# Fitting an antibody to the helices of a DUF2489 protein

A helical surface poses a chemical problem for a binder. Its backbone hydrogen bonds are mostly satisfied internally, so recognition depends largely on side chains, and any polar group that gets covered needs a partner to replace the water it loses. Our target, a DUF2489 domain-containing protein from Gammaproteobacteria, mixes charged, polar and oily side chains on just such a surface.

Target sequence: MEKMSHAEYIEQLQHEAGRVAVATVAGNLDILEACWVLGPLLAQAELAPGDPDAHAIGQVCSELDGLPVGEARALWSSQALERLAPELESLKRWALQLAMPAIQSVAARFGV

Starting antibody Fv: VH: EVQLVQSGAEVKKPGASVKVSCKASGYSSSLYNLYWVRQAPGQGLEWIGEINQEYNSINFNEKFKSRATLTVDTSTSTAYLELSSLRSEDTAVYYCARLSYIGYWGQGTLVTVSS VL: DIQMTQSPSSLSASVGDRVTITCKASQNRIGFLAWFQQKPGKAPKGLIYSADDLQSGVPSRFSGSGSGTDFTLTISSLQPEDFATYYCQQNGPIHLTFGQGTKVEIK

Modelled complex:
């Protein structure tokens, strides 16, 4: 493995965020899962203070804490997931309104 | 369900500062997307600012930016609003709230600024 | 900034009436629209989130609708406990703004 500078590391974080955003816009990744991955990437990517894309995606991430997203989903029974399904669908509708424009912007800024 | 409990009423003189606390319970995580809003007597709701410390986000209404400070103590699940250089026009009920999704409001903290 | 304009600023209605309050955004970029109820001396209480989703514990006579710049809160059959001031709220990518409020008085 090649060693990398700090600047190269930040660039990789931004590139990975772009890759996740592109996949989400293409319909290949659920928006809640996308925000769960993107939030931490953007928080570490040294974007300008008050970056509106990081802000919108971070708002979604904050409402997902304690819910079955990412690796934590495997800890939940199928019954518990079924009971949560209406709430998760409500969150998805909200996340599409709040964060999809930000995800599209991240794809344009850092994709490809 | 999130519960937000605020510190008690304050009486201040012009030129002083006030620090209002807001303690959260109900989630395993601490205070995310916390908003500060005030309401002067007989008036509407006015946004002061927002803090989301975990995702490196802090935003202000420009009207308050020079006088307001927002902080979070994650170890105690407590957020703070500090407002400096108080004037009589700052007399209001100050609220902390979560407003990004489902709205939850603290009970409010009356701050009275009088000479 | 996105400005939110409510109509009417106040109204008076009888128990059982259908009440409609509108909220208009200055721009078609709002990411979230909520409605709150506030009674005198009390903190605001959430009614509607995401324009049309009822918060838990809110009576079904309350409903929200609209998209883009034009939003509506409806009370299908006004009750005496519905005397209050109602606010709309938007939460865009950075800034949060409230409507100026609509005071509902019961005859």
């Amino acid at each position: 493995m090649e060693k990398m500078s700090h600047a190269e590391y930040i660039e990789q974080l931004q590139h990975e965020a772009g890759r996740v955003a592109v996949a989400t816009v293409a319909g290949n990744l659920d928006i809640l899962e996308a925000c769960w991955v993107l939030g931490p990437l953007l928080a570490q990517a040294e974007l300008a203070p008050g970056d509106p894309d990081a802000h919108a995606i971070g708002q979604v991430c904050s409402e997902l804490d304690g819910l079955p997203v990412g690796e934590a989903r495997a800890l939940w029974s199928s019954q518990a997931l079924e009971r949560l399904a209406p709430e998760l669908e409500s969150l998805k509708r909200w996340a599409l309104q709040l964060a999809m424009p930000a995800i599209q912007s991240v794809a344009a800024r850092f994709g490809v | 369900e999130v519960q937000l409990v605020q510190s008690g009423a304050e009486v201040k003189k012009p030129g002083a500062s006030v620090k209002v606390s807001c303690k959260a319970s109900g989630y395993s995580s601490s205070l995310y997307n916390l908003y500060w809003v005030r309401q002067a007597p007989g008036q509407g709701l006015e946004w002061i600012g927002e803090i989301n410390q975990e995702y490196n986000s802090i935003n202000f209404n420009e009207k308050f930016k020079s006088r307001a400070t927002l902080t979070v103590d994650t170890s105690t699940s407590t957020a703070y609003l500090e407002l400096s250089s108080l004037r009589s026009e700052d007399t209001a009920v100050y609220y902390c709230a979560r407003l990004s999704y489902i709205g939850y409001w603290g009970q409010g903290t009356l701050v009275t600024v009088s000479s | 900034d996105i400005q939110m304009t409510q109509s009417p600023s106040s109204l008076s209605a009888s128990v059982g009436d259908r009440v409609t309050i509108t909220c208009k955004a200055s721009q078609n970029r709002i990411g979230f629209l909520a409605w709150f109820q506030q009674k005198p001396g009390k903190a605001p209480k959430g009614l509607i989130y995401s324009a049309d989703d009822l918060q838990s514990g809110v009576p079904s006579r309350f409903s929200g609708s609209g998209s883009g710049t034009d939003f509506t809160l409806t009370i299908s059959s006004l009750q005496p406990e519905d005397f209050a001031t109602y606010y709309c709220q938007q939460n865009g990518p950075i800034h949060l703004t409230f409507g100026q409020g609509t005071k509902v008085e019961i005859k």

The prefixes H: and L: mark the antibody's heavy and light chains, each numbered sequentially, and residues without a prefix belong to the target. Each variant is compared with the reference, the best design so far. All structures and outcomes here are computed, with nothing measured experimentally.

## CDR-H2 and the light chain

What does H:N52→K do in CDR-H2? Result: the substitution is computed to be strongly unfavorable. The asparagine hydrogen-bonds to S62, whereas the lysine variant cannot be placed reliably on the target. A long, charged side chain may fit poorly where a short amide sits.

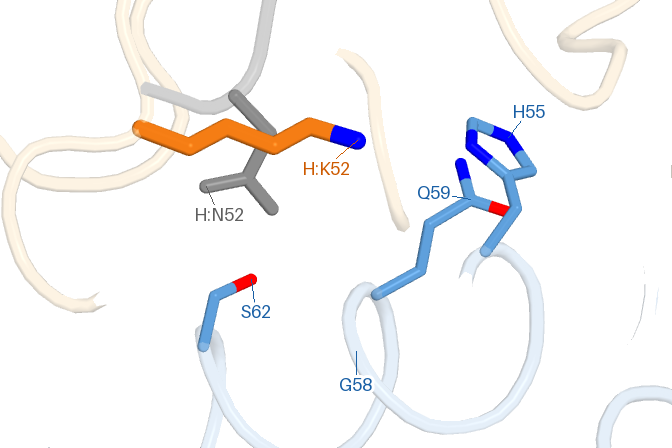
H:N52→K near target H55, G58, Q59 and S62, with the old side chain gray, the new one orange and target residues blue. The close-ups each come from a single predicted structure, whose polar contacts are dashed; the text counts only contacts that most of the models share.

How does L:Y49→L fare in the framework? Result: it is computed to be highly unfavorable. The tyrosine only grazes S90, yet with leucine the predicted complex becomes uncertain. So faint a contact does not explain the loss, though the ring might support neighboring loops.

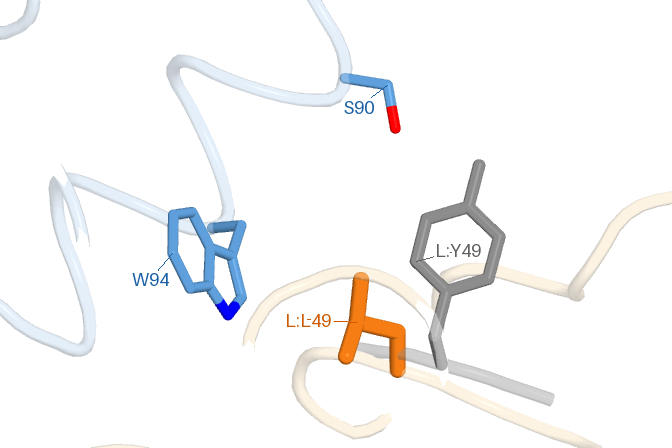
L:Y49→L beside target S90 and W94.

What about L:I94→P in CDR-L3? Result: proline is computed to be unfavorable. Isoleucine brushes P52 and H55, while proline keeps no consistent contact. Its ring also restricts the backbone, which may not suit this loop.

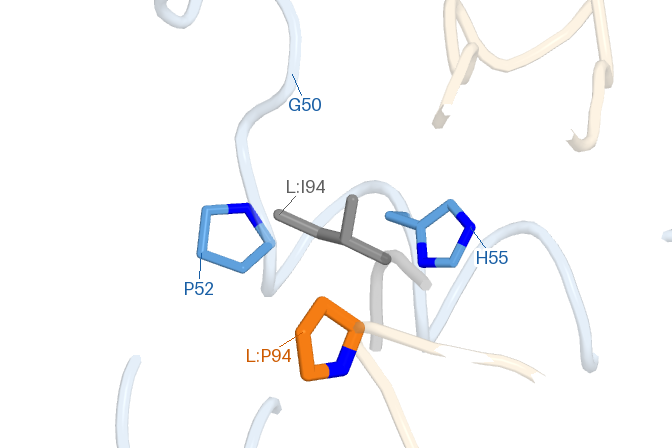
L:I94→P with target G50, P52 and H55.

## CDR-H3

What follows from H:Y101→M? Result: this variant is computed to be strongly unfavorable. Tyrosine rests against E63, L91 and W94 and hydrogen-bonds to S90. Methionine is hydrophobic but has neither the flat ring nor the hydroxyl, and its variant has no dependable predicted orientation.

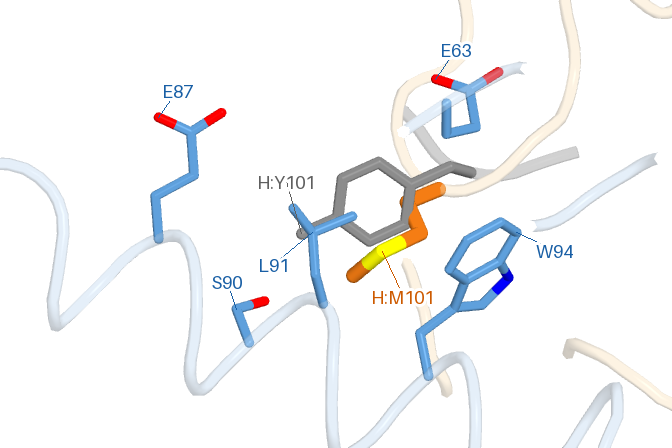
H:Y101→M laid onto the reference pose, among target E63, S90, L91 and W94.

And H:Y101→R at the same position? Result: arginine is also computed to be highly unfavorable. It can donate hydrogen bonds and might pair with E63, but again no convincing complex emerges. Together, these variants suggest that the site prefers tyrosine's combination of aromatic surface and polar tip.

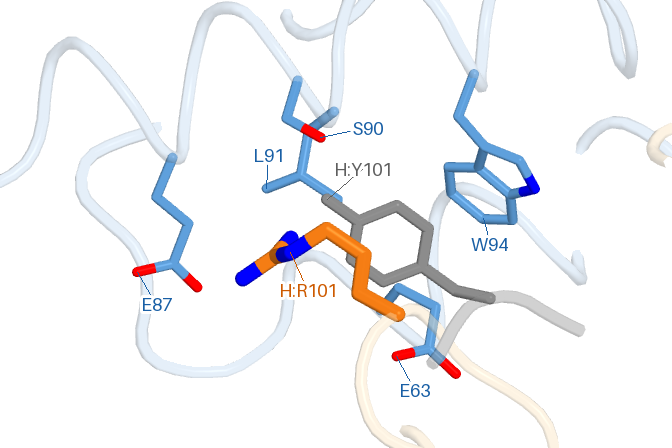
H:Y101→R laid onto the reference pose, among target E63, S90, L91 and W94.

## The light-chain loops

What does L:G31→I change in CDR-L1? Result: the effect is computed to be about neutral. Glycine only skims Q97 and L98, and isoleucine packs against both. The added contact brings no clear predicted gain, so glycine stays.

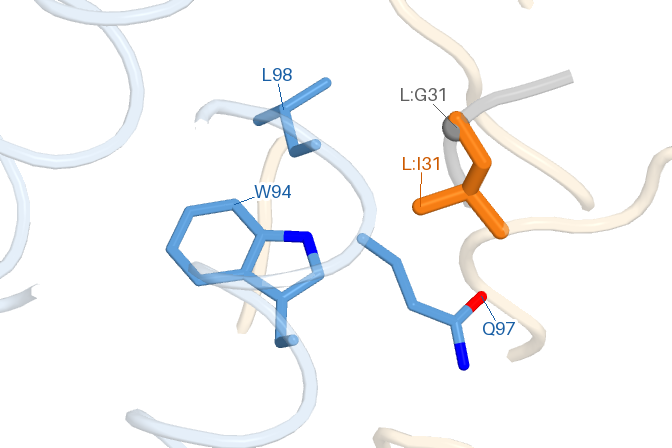
L:G31→I near target W94, Q97 and L98.

How does CDR-L3 respond to L:P93→E? Result: this too is computed to be roughly neutral. The backbone hydrogen bond to H55 disappears, glutamate finds no lasting partner, and H:N59 also loses its bond to H55. New packing, of H:Y55 against A43 and L:I94 against G50 and H55, may compensate. The reference remains the starting design.

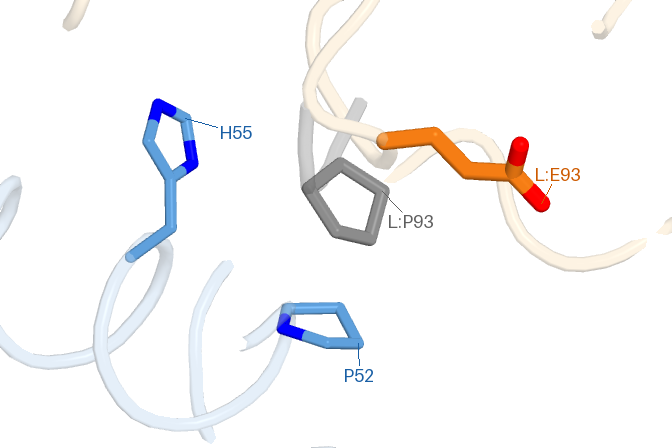
L:P93→E beside target P52 and H55.

## The heavy-chain loops and their base

What does H:N33→Y do in CDR-H1? Result: the substitution is computed to be favorable, and this variant becomes the reference. Asparagine packs against Q59 and hydrogen-bonds to its backbone, while tyrosine spreads across H55, G58 and Q59. Glycine has no side chain, so G58 plausibly leaves room for a ring to lie against the helix.

Elsewhere, H:Y55 gains packing with A43, and L:P93 with P52. Three other hydrogen bonds go: H:N52 to S62, H:N59 to H55, and the H:S100 backbone to W94. The broader packing appears to outweigh them.

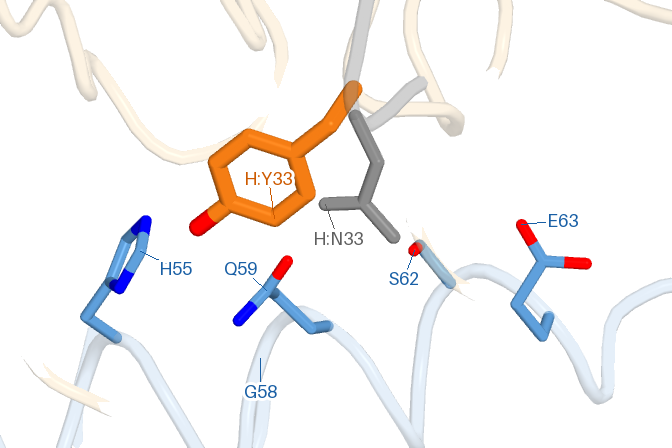
H:N33→Y with target H55, G58, Q59, S62 and E63.

What is the effect of H:I102→S in CDR-H3? Result: serine is computed to be unfavorable. Neither residue touches the target consistently, so contacts offer no explanation. Isoleucine may help hold the loop in shape next to H:Y101.

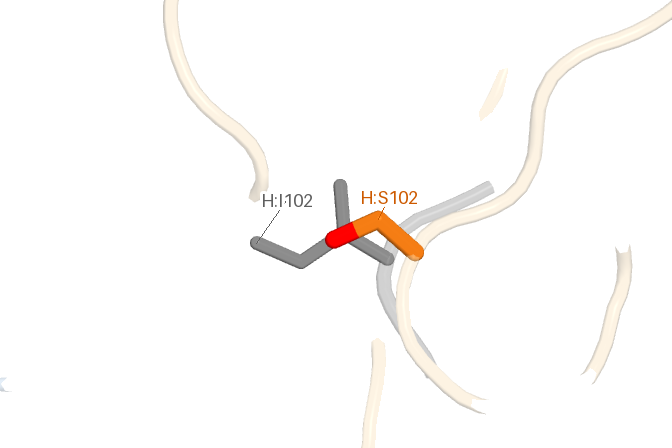
H:I102→S, with no target residue close enough to be drawn.

How does H:E50→P fare at the start of CDR-H2? Result: the change is computed to be unfavorable. Glutamate both hydrogen-bonds to H55 and packs against it, while proline hardly reaches it and has no side-chain acceptor. The salt bridge between L:D53 and R93 is also lost, so the effect may extend across the interface.

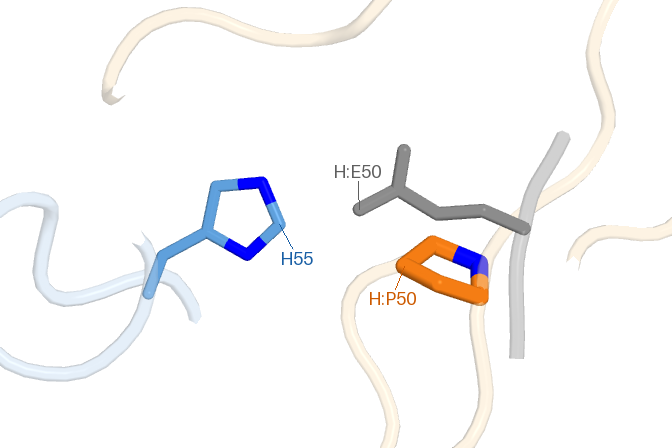
H:E50→P beside target H55.

What happens with H:R98→E at the base of CDR-H3? Result: the charge reversal is computed to be strongly unfavorable. Arginine forms a salt bridge with E63, and the glutamate variant yields no trustworthy arrangement of the complex. The substitution removes a positive partner and could also introduce repulsion.

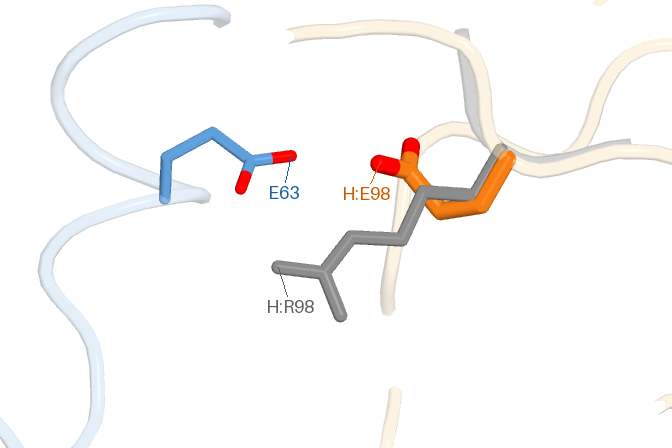
H:R98→E laid onto the reference pose, near target E63.

What about H:Y32→D in CDR-H1? Result: aspartate is computed to be highly unfavorable. Tyrosine lies against S62 and D65, but aspartate keeps only S62, although the H:S100 backbone regains its bond to W94. Losing the ring and adding negative charge near E63 and D65 probably both contribute.

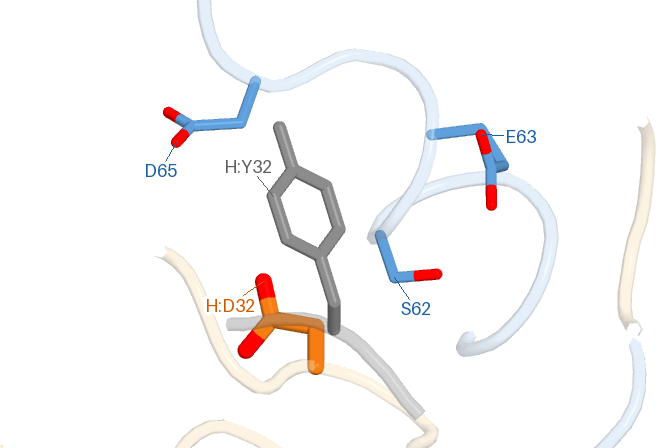
H:Y32→D near target S62, E63 and D65.

How does H:R98→L compare with the reference? Result: it is computed to be strongly unfavorable. Leucine cannot make the salt bridge to E63, and the antibody's placement becomes uncertain. Since an uncharged residue also fares badly, repulsion alone is unlikely to explain the glutamate result. Arginine itself seems to matter.

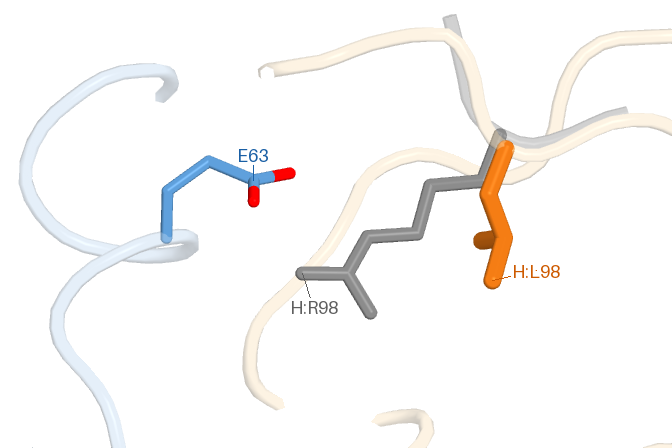
H:R98→L laid onto the reference pose, near target E63.

What does H:Y35→K do at the end of CDR-H1? Result: this variant is computed to be very unfavorable. Both tyrosine and lysine hydrogen-bond to Q59, so the contacts do not account for the difference. Lysine may pay for burying a charge, or leave unfilled the space that the ring occupies.

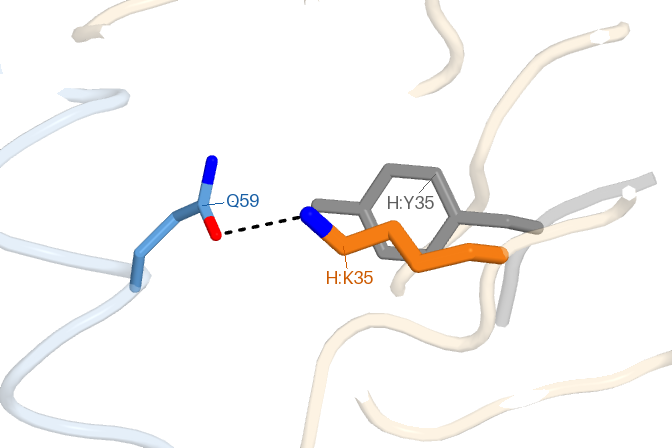
H:Y35→K beside target Q59.

## CDR-L3 and CDR-L1

What comes of L:G92→Y in CDR-L3? Result: the overall effect is computed to be about neutral, and glycine stays. The glycine backbone hydrogen-bonds to H55 and Q59, whereas tyrosine holds no stable contact, and L:N91 loses its bond to Q59 as well. Gains elsewhere may offset this: the H:S100 backbone bonds to W94, L:R29 packs against P101, and L:I94 meets G50.

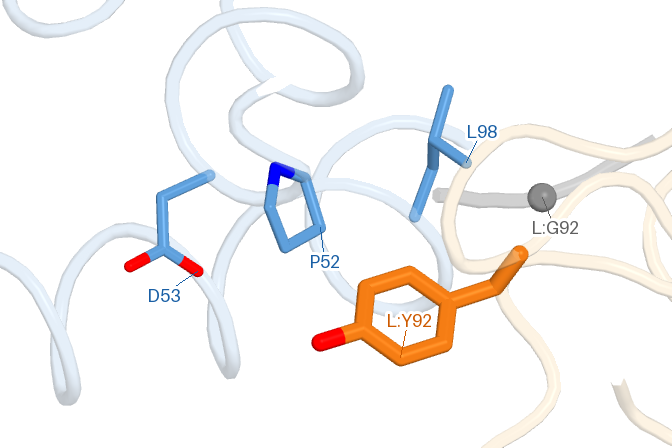
L:G92→Y near target P52, D53 and L98.

How does L:G31→N fare in CDR-L1? Result: asparagine is computed to be unfavorable. In the current reference, glycine lightly touches W94, Q97 and L98. Asparagine grazes only Q97, and the bond from L:N91 to Q59 disappears. Isoleucine was tolerated in the starting design, so polarity beside this partly oily patch is a likelier problem than size.

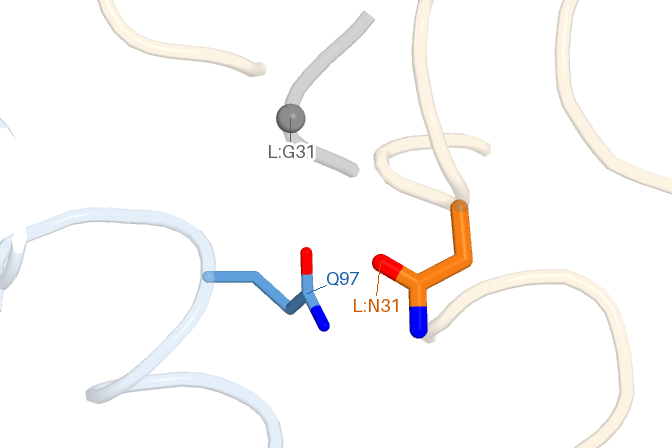
L:G31→N near target Q97, with the reference laid onto the variant's pose.

And L:G92→L in CDR-L3? Result: the substitution is computed to be unfavorable. As with tyrosine, the backbone bonds to H55 and Q59 vanish and the H:S100 bond to W94 returns. Leucine, however, only brushes L98, and L:P93 loses its packing with P52. Both larger residues seem to disturb the loop, with leucine gaining less in exchange.

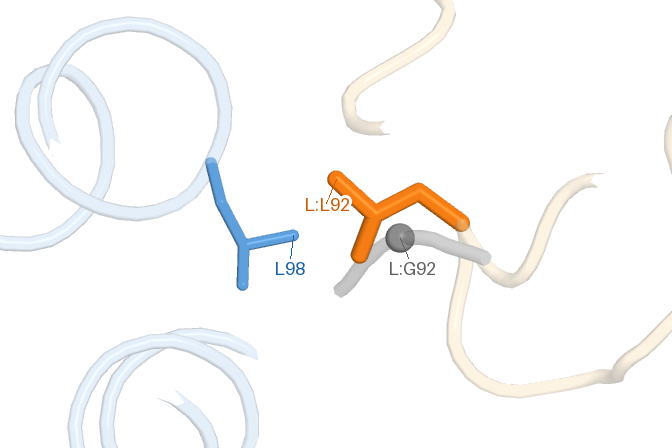
L:G92→L near target L98.

## CDR-H1

What does H:L31→R change? Result: arginine is computed to be favorable, and this variant becomes the reference. Leucine makes only a glancing contact with S62, while arginine packs against D65 and forms a salt bridge with it. Its length and positive charge appear well suited to this acidic loop residue.

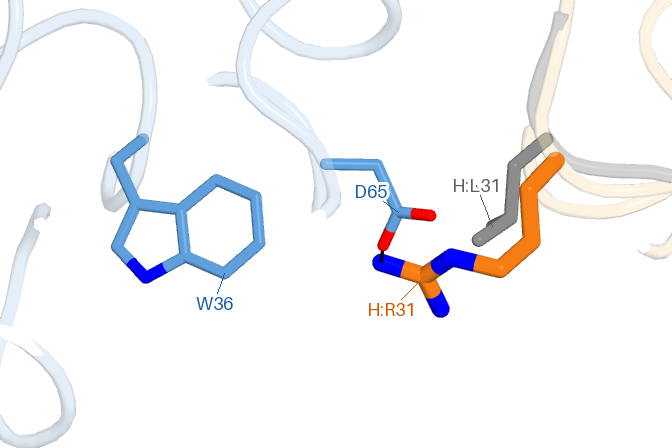
H:L31→R with target W36 and D65.

## What this target wants from a binder

The best design carries H:N33→Y + H:L31→R. It is computed to be much more favorable than the start, and its interface is predicted with confidence.

Final sequences: VH: EVQLVQSGAEVKKPGASVKVSCKASGYSSSRYYLYWVRQAPGQGLEWIGEINQEYNSINFNEKFKSRATLTVDTSTSTAYLELSSLRSEDTAVYYCARLSYIGYWGQGTLVTVSS VL: DIQMTQSPSSLSASVGDRVTITCKASQNRIGFLAWFQQKPGKAPKGLIYSADDLQSGVPSRFSGSGSGTDFTLTISSLQPEDFATYYCQQNGPIHLTFGQGTKVEIK

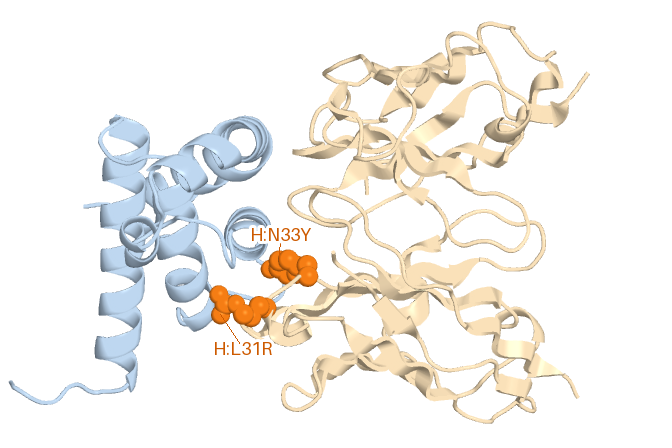
The whole final complex, with the target pale blue, the antibody pale orange and the side chains that differ from the start as orange spheres.

The predictions favor aromatic rings against the helices. H:Y33 covers H55, G58 and Q59, while H:Y55 lies on G39, A43, G58 and C61. H:Y101 meets E63, L91 and W94 and bonds to S90, with L:F32 also packing against W94.

They also favor complementary charges: H:R31 for D65, H:R98 for E63, and L:D53 for R93. Around Q59, the modelled hydrogen bonds come from the uncharged H:Y35, H:S100 and L:N91. H55 takes its partner from the acidic H:E50, with the backbone of L:G92 and L:P93 adding further bonds.

The predictions argue against acidic residues at H:32 and H:98, lysine at H:35 and H:52, and proline at H:50 and L:94. They likewise disfavor methionine or arginine in place of H:Y101, and leucine in place of H:R98. No substitution tried in the light chain improves the prediction. Even L:Y49 and H:I102, which make little or no target contact, appear worth keeping.